# Side chains at the interface: a minibinder against a phycobilisome protein

The binder covered a long, mostly helical surface on a phycobilisome protein from Oscillatoriales, where hydrophobic patches lay among charged and polar side chains. It was a 77-residue minibinder that met this surface with two helices and a C-terminal loop.

Target sequence: MHPEIARLLEQAEQRYLQTNELELFRRYAVSLARRMETYEILRDKEEQIFQPVADRLVVTFPDERQDLLERALKHWLLISRYCGTAMLLSDPDFLALRLNDWMTGLVQTHQTQTIECKLYELLLQGVKAELGDKHFPLIQPLFEKAKTMLLEETQPE

Starting binder: DEDDEEAYKEQAKVLKELGKAVKRLFKALMKSPGDIDDEIVDLLREIVRALAKLVKIERVINKNIAKRLLRIRVRRQ

The predicted pose of the binder on its target:
Amino acid sequence: MHPEIARLLEQAEQRYLQTNELELFRRYAVSLARRMETYEILRDKEEQIFQPVADRLVVTFPDERQDLLERALKHWLLISRYCGTAMLLSDPDFLALRLNDWMTGLVQTHQTQTIECKLYELLLQGVKAELGDKHFPLIQPLFEKAKTMLLEETQPE
Amino acid sequence: DEDDEEAYKEQAKVLKELGKAVKRLFKALMKSPGDIDDEIVDLLREIVRALAKLVKIERVINKNIAKRLLRIRVRRQ
């Protein structure tokens, strides 16, 4: 939830809001409307985004086990949904909490990282194509945060 | 049983509710600002509640992500 809006809602219990405070609500409503459009596109176009990614993974890794490719797609399908929700909420801490819980149970290998790095590239291209220049900037920082948290090594080697 | 189908239907309902609340908030903000403070606050609280509902629905939808992945075809053996 957007912290400035929450704070103003608490203050509205004790006083009337001023014109400049109502302007903040107007800007929030504009931002939320576009965030909702972006969220709906991602929800409605999920298969259209991910099926070409799956097809290209098979071509890129023709000798790789099916279950490893499916696992990578499952991971990033879930990550994409968390990114969409975090974007809608304007709350990157929501994303960090969801990914941290998930990471504590994750087993990684060098081959898993290679597959997921390629998957991320393909996914980002597909998401950008479906959202376009108007909507993609709203979710791009969330995908970049997920990439940093999951595709950069977090343990000593 | 299709808990996922019910969850997706509920998600669509909440998204429609949220869209209506945002449109009403826009209309309220375009009126005289001093006369509508309570209406704007009520609409914002409605929006916050709808967002909280979406988070709860997300948990249900994401429990069965394996079923979703099976529809995206990763094949050639």
């Amino acid at each position: 939830m957007h912290p400035e809006i929450a704070r103003l809602l608490e203050q509205a219990e004790q006083r009337y809001l001023q014109t400049n405070e109502l302007e903040l609500f107007r800007r929030y409503a504009v931002s939320l409307a576009r965030r909702m459009e972006t969220y709906e596109i991602l929800r409605d176009k999920e298969e259209q985004i991910f099926q070409p990614v799956a097809d290209r993974l098979v071509v890129t890794f023709p000798d790789e086990r099916q279950d490893l490719l499916e696992r990578a797609l499952k991971h990033w399908l879930l990550i994409s949904r968390y990114c969409g929700t975090a974007m809608l909420l304007s709350d990157p801490d929501f994303l960090a909490l969801r990914l941290n819980d998930w990471m504590t149970g994750l087993v990684q290998t060098h081959q898993t990282q290679t597959i997921e790095c390629k998957l991320y590239e393909l996914l980002l291209q597909g998401v950008k194509a479906e959202l376009g220049d108007k909507h993609f900037p709203l979710i791009q920082p969330l995908f970049e945060k997920a990439k940093t948290m999951l595709l950069e090594e977090t343990q000593p080697e | 049983d299709e808990d996922d189908e019910e969850a997706y239907k509920e998600q669509a309902k909440v998204l429609k509710e949220l869209g209506k609340a945002v449109k009403r908030l826009f209309k309220a903000l375009m009126k005289s600002p001093g006369d509508i403070d309570d209406e704007i606050v009520d609409l914002l609280r409605e929006i916050v509640r709808a967002l909280a509902k979406l988070v709860k629905i997300e948990r249900v939808i994401n429990k069965n992500i394996a079923k979703r992945l099976l529809r995206i075809r990763v094949r050639r053996q």

All structures and binding effects here were computed, and only experiments could confirm them. Each step made one or two replacements in the incumbent, the best binder up to that point, and was judged against it.

## 1. G19F and V55H

Incorporating G19F and V55H sharply reduced predicted affinity. G19, in the binder's first helix, had only grazed the target's M36, while V55, in the second, had rested against the target's hydrophobic L89 and F94. The variant could not be placed reliably. A ring at 19 may have crowded the interface, or polar histidine may have suited the greasy patch poorly. The starting design remained the incumbent.

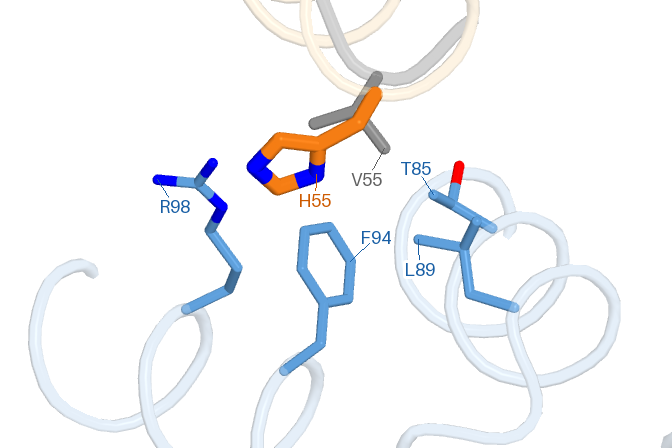
V55H near target T85, L89, F94 and R98, with the old side chain gray, the new one orange and target residues blue. The close-ups each come from a single predicted structure, whose polar contacts are dashed; the discussion ignores those that don't recur across predictions.

## 2. E58I

With E58I, modelled binding got much worse. In the second helix, E58 had lain against the target's Y82 and T85 and hydrogen-bonded to T85. Isoleucine has no side-chain group for such a bond, and no dependable complex emerged, suggesting that this site needed a polar tip. The replacement was discarded.

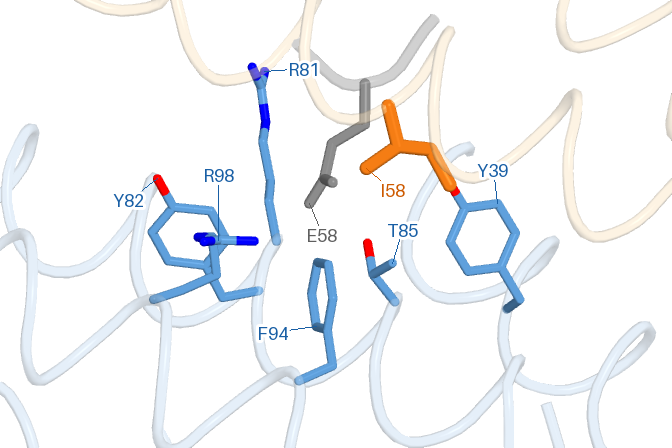
E58I with target Y39, R81, Y82, T85, F94 and R98.

## 3. R68K

The computed call for R68K was that binding went up. R68, late in the second helix, had sat near the target's R81, positive beside positive. Lysine kept that proximity but also met the target's L77 and formed salt bridges with its E46 and E47. These attractions probably outweighed the loss of a hydrogen bond between binder Y8 and target R81. The variant became the incumbent.

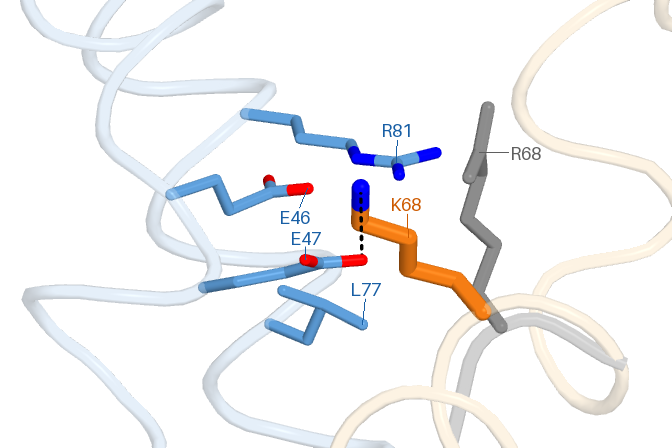
R68K with target E46, E47, L77 and R81.

## 4. E58Q and R71K

The E58Q and R71K variant showed a predicted gain over the incumbent. Both positions lay in the second helix. E58, which by then touched the target's Y82 and formed a salt bridge with its R98, gave way to a glutamine hydrogen-bonded to target Y39. K71 still touched target E47 but lacked arginine's salt bridge to it. Glutamine fitted the idea of a polar site at 58, although neither replacement could be credited separately. Both were kept.

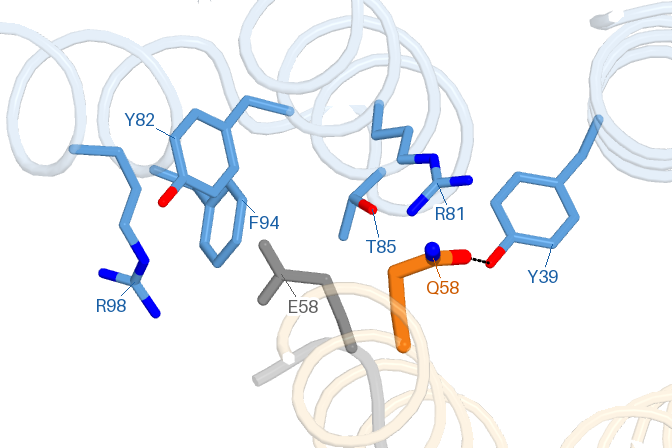
E58Q with target Y39, R81, Y82, T85, F94 and R98.

## 5. Y8W and N62L

When the binder underwent Y8W and N62L, its complex was expected to form far less readily. Y8, in the first helix, had only brushed the target's R43 and R81; N62, in the second, had leaned on the target's L78 and R81. No convincing arrangement was found. Either a bulkier ring or the loss of an amide beside the arginine could have been responsible, and both replacements were dropped.

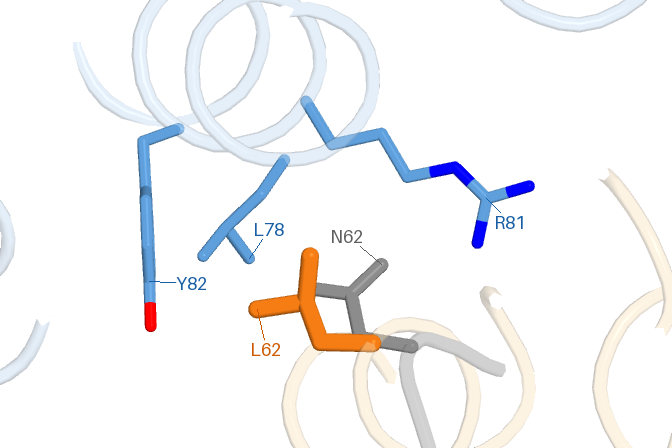
N62L with target L78, R81 and Y82.

## 6. R76E

The R76E replacement greatly reduced computed affinity. From the binder's terminal loop, R76 had contacted the target's V58 and P62 and hydrogen-bonded to the backbone of its F61, P62 and E64. The variant's placement was uncertain. Glutamate cannot donate those bonds, and its charge may have been repelled by backbone oxygens and the acidic target loop. The incumbent stood.

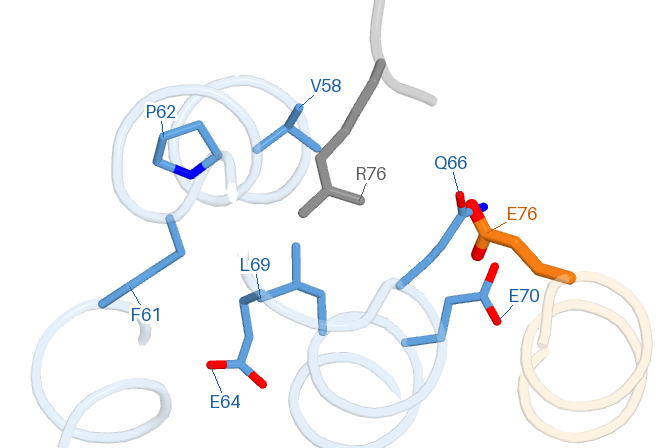
R76E laid onto the incumbent's pose, with target V58, F61, P62, E64 and Q66.

## 7. K68Y

Incorporating K68Y lowered predicted affinity by a wide margin. Tyrosine hydrogen-bonded to the target's E46 and touched its L77, but lysine's salt bridges to target E46 and E47 were gone, as was the contact between binder K71 and target E47. Removing a positive charge near target R81 apparently could not repay the lost attraction to the acidic pair. Lysine stayed.

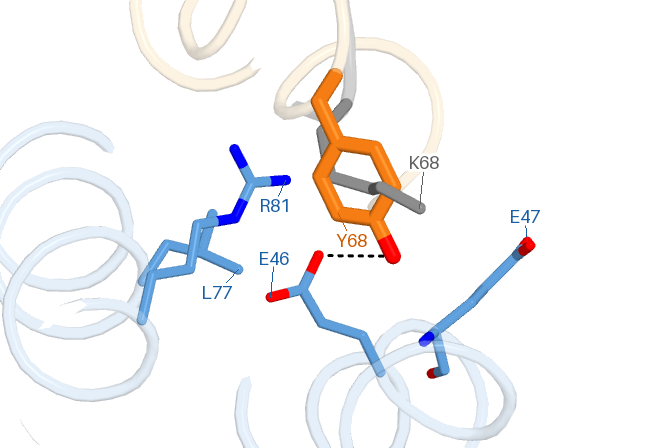
K68Y with target E46, E47, L77 and R81.

## 8. L25V and R76E

For L25V with R76E, modelled binding got far worse. L25, in the first helix, had made only glancing contact with the target's A29, whereas R76 had held the backbone of the target loop. The variant had no trustworthy bound position. Since R76E alone had done the same, little was learned about valine. Neither was retained.

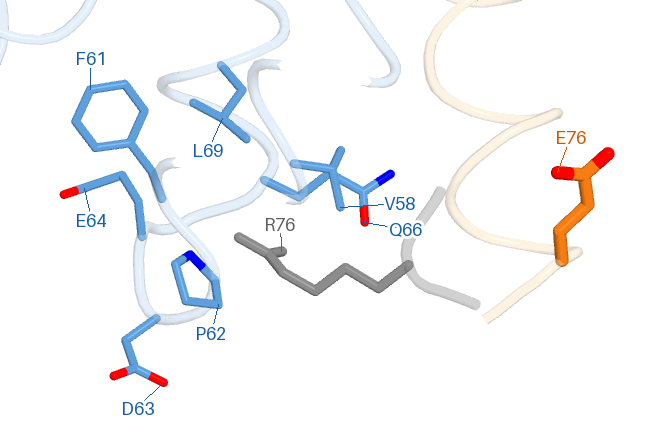
R76E laid onto the incumbent's pose, with target V58, F61, P62, D63 and E64.

## 9. G19R and L25A

For G19R and L25A, the prediction was that binding rose. Where glycine had hardly reached the target's M36, arginine lay against it and formed a salt bridge with target E40. A25 touched target F25, in place of leucine's faint contact with target A29. Binder L18, L29 and L44 also gained contacts with the target's L32, L22 and L8, respectively. The new charge pair, closer seating of the helices, or both may have helped. This variant took over as incumbent.

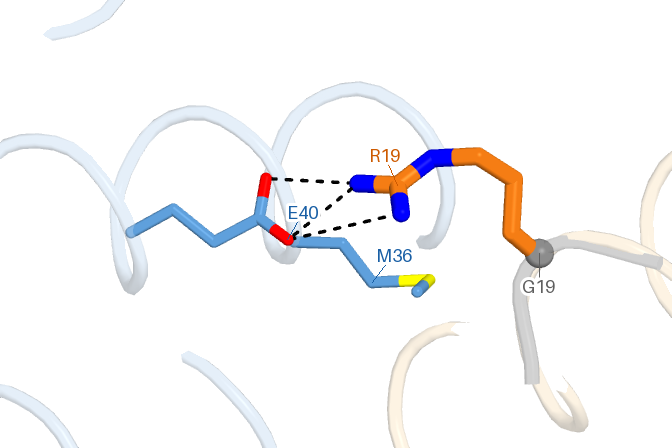
G19R with target M36 and E40.

## 10. Y8F and R73M

Computed binding of the Y8F and R73M variant was roughly level with the incumbent's. F8 made no lasting contact, but tyrosine had scarcely touched target R81 anyway. In the binder's loop, M73 leaned on target E70, and the backbone hydrogen bond to target Q51 passed from position 73 to binder I72. Neither original side chain seemed essential, but the incumbent was unchanged.

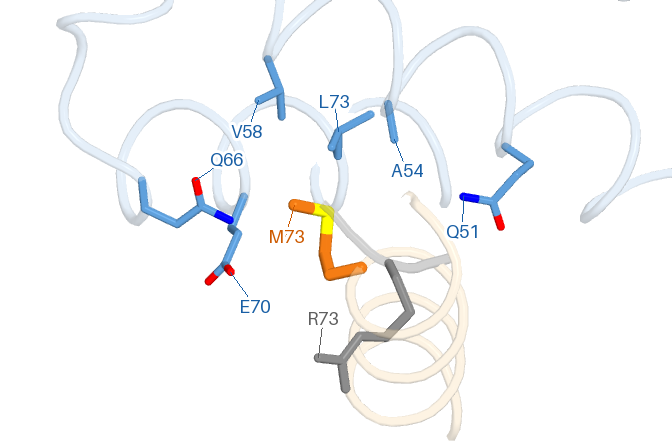
R73M with target Q51, A54, V58, Q66, E70 and L73.

## 11. Y8F and N64L

After Y8F and N64L, the complex was predicted to form much less readily. No reliable binding geometry appeared. Y8 had been marginal, but N64, in the second helix, had hydrogen-bonded to the target's R81, which a leucine side chain cannot do. Because Y8F had been tolerated in step 10, suspicion fell on N64L. The pair was set aside.

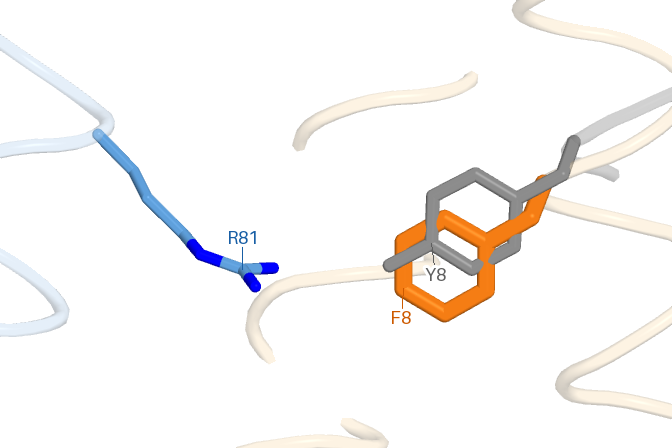
Y8F with target R81.

## 12. L44Y

L44Y strongly reduced modelled affinity. In the second helix, leucine had nestled among the target's L8, L9 and F25. Tyrosine traded target L8 for Y28 and hydrogen-bonded to the backbone of target F25. However, binder A25 and I47 lost touch with that phenylalanine, and binder L18 with target L32. The larger ring probably disturbed the surrounding packing, so the extra hydrogen bond bought nothing. Leucine was retained.

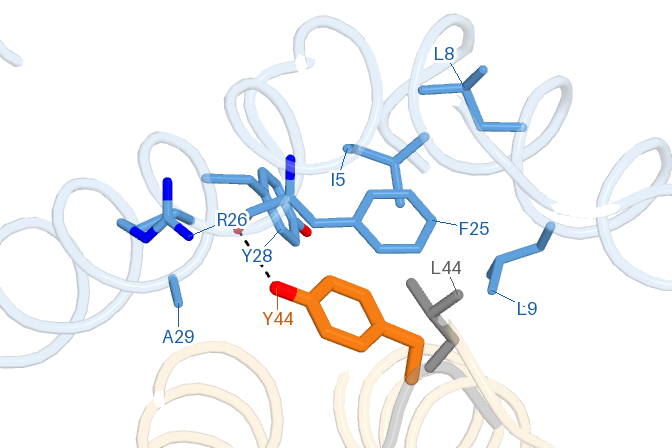
L44Y with target L8, L9, F25 and Y28.

## 13. R73M

Incorporating R73M alone left predicted affinity about the same. Methionine again met target E70, and binder I72 again took over the backbone bond to target Q51, while binder V74 lost its backbone bond to target Q66. A main-chain interaction need not depend on a particular side chain, which may explain the tolerance. R73 stayed in the incumbent.

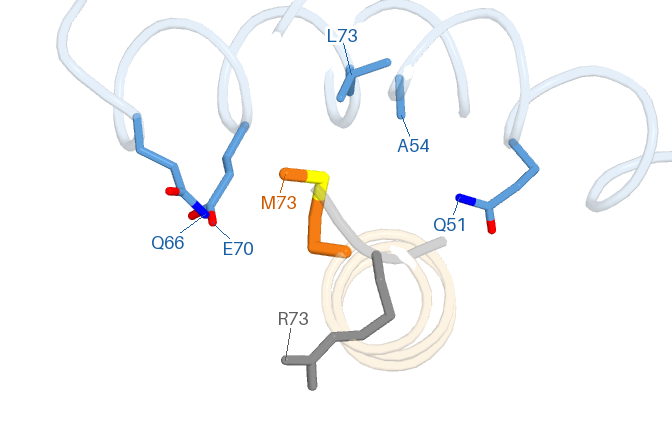
R73M with target Q51, A54, Q66, E70 and L73.

## 14. Q11W and R19Y

With Q11W and R19Y, computed binding became much weaker. In the first helix, Q11 had hydrogen-bonded to the target's Y39 and R43, and R19 had paired with its E40. The variant could not be positioned with any certainty. Both replacements put rigid rings where flexible polar chains had been, so either could have caused the loss. Neither went forward.

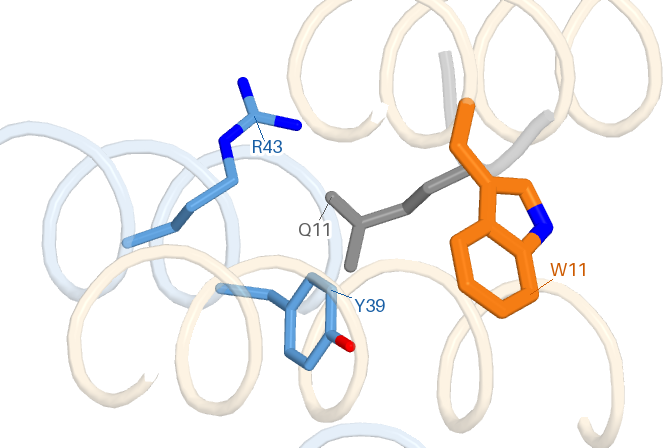
Q11W laid onto the incumbent's pose, with target Y39 and R43.

## 15. I36Y and V74W

The call for I36Y and V74W was that predicted binding was essentially flat. Y36, in the second helix, touched target L22 as isoleucine had. In the loop, W74 kept valine's contacts with the target's Q66 and E70 and spread onto its A54, V58, L69 and L73. Yet the backbone bond to target Q66 disappeared, along with the salt bridge from binder K68 to target E46. These losses may have offset the broader contact, and the incumbent held.

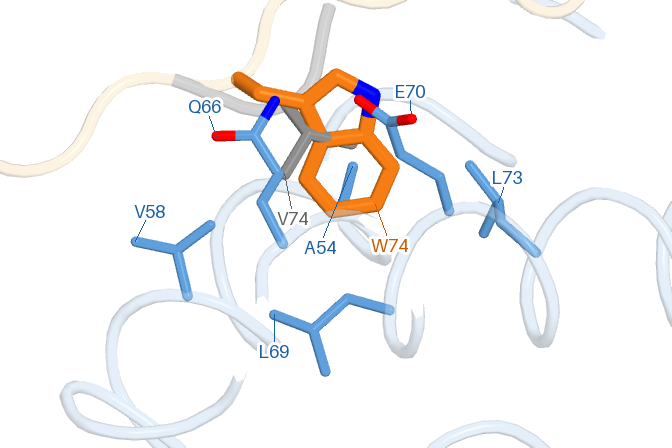
V74W with target A54, V58, Q66, L69, E70 and L73.

## 16. R76A

The R76A variant reached approximate parity with the incumbent in modelled binding. Alanine just skimmed the target's V58 and gave up arginine's hydrogen bonds to the target loop. Those bonds therefore looked dispensable, and the large loss with R76E more likely came from introducing a negative charge. Alanine was not adopted.

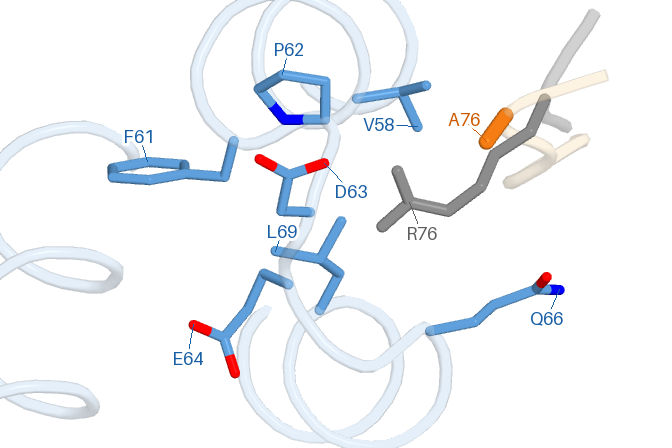
R76A with target V58, F61, P62, D63 and E64.

## 17. Q58D and K68R

Once the binder underwent Q58D and K68R, its complex was expected to form less readily. D58 kept the hydrogen bond to target Y39 and added another to target T85. R68 remained near target R81 but lacked lysine's salt bridges to target E46 and E47. Binder I61 and N64 also lost their hydrogen bonds to target R81. Step 3 pointed toward the arginine as a cause, though aspartate may have contributed. Both were rejected.

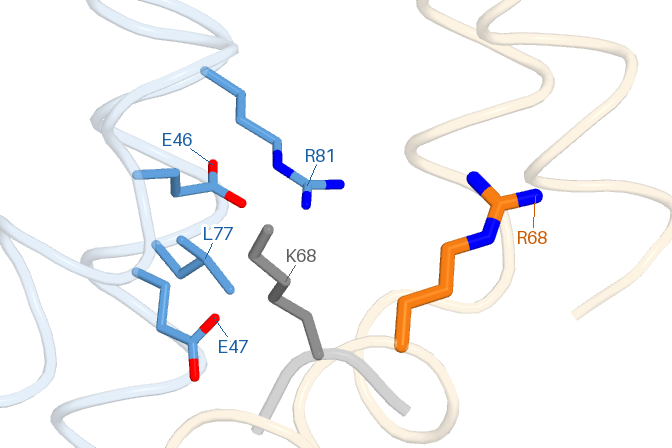
K68R with target E46, E47, L77 and R81.

## 18. N64L and I72L

Together, N64L and I72L severely reduced predicted affinity, leaving no credible bound model. N64 had hydrogen-bonded to target R81, and I72, in the loop, had rested on the target's F50 and L77. The recurrence of N64L in a large loss strengthened the case against it, although the altered branching at 72 could also have mattered. Neither was kept.

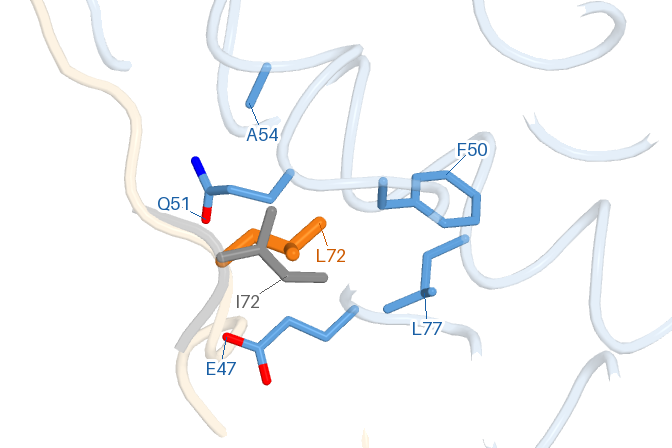
I72L with target E47, F50, Q51, A54 and L77.

## What the target asked of a binder

The best design came from step 9 and carried G19R, L25A, E58Q, R68K and R71K. Its predicted binding was far better than that of the start, and its interface was modelled with confidence.

Final binder: DEDDEEAYKEQAKVLKELRKAVKRAFKALMKSPGDIDDEIVDLLREIVRALAKLVKIQRVINKNIAKKLLKIRVRRQ

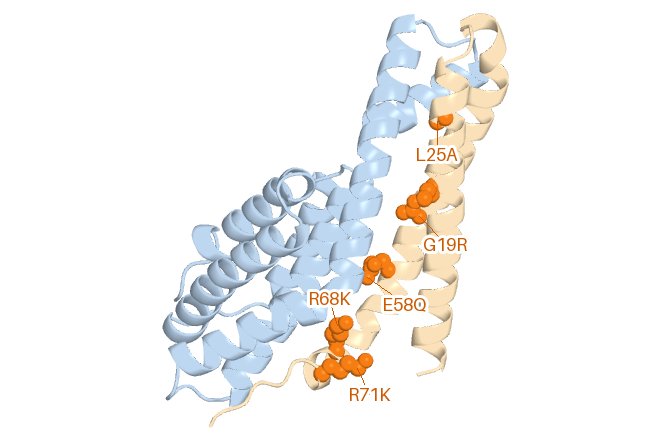
The final complex, with the target pale blue, the binder pale orange and side chains differing from the start as orange spheres.

The predictions favored a hydrophobic base with well-placed polar groups along it. Binder L44 fitted the target's L8, L9 and F25, while binder L51 and V55 covered the patch around target L89. Lysine at 68 had the clearest support, pairing with target E46 and E47. Position 58 appeared to need a polar side chain, with glutamine reaching target Y39 in the best design. Arginine at 19 beside target E40, alanine at 25 and lysine at 71 were favored only as parts of pairs. The amides of binder Q11, facing target Y39 and R43, and of N62 and N64, facing target R81, seemed worth preserving, though none was tested alone.

Binder positions 36, 73 and 74 accepted the alternatives tried without a predicted gain, as did phenylalanine at 8 in one pairing and alanine at 76. The predictions argued against tyrosine at 44 or 68, arginine at 68, isoleucine at 58 and glutamate at 76, and less directly against leucine at 64 and aromatic rings at 19.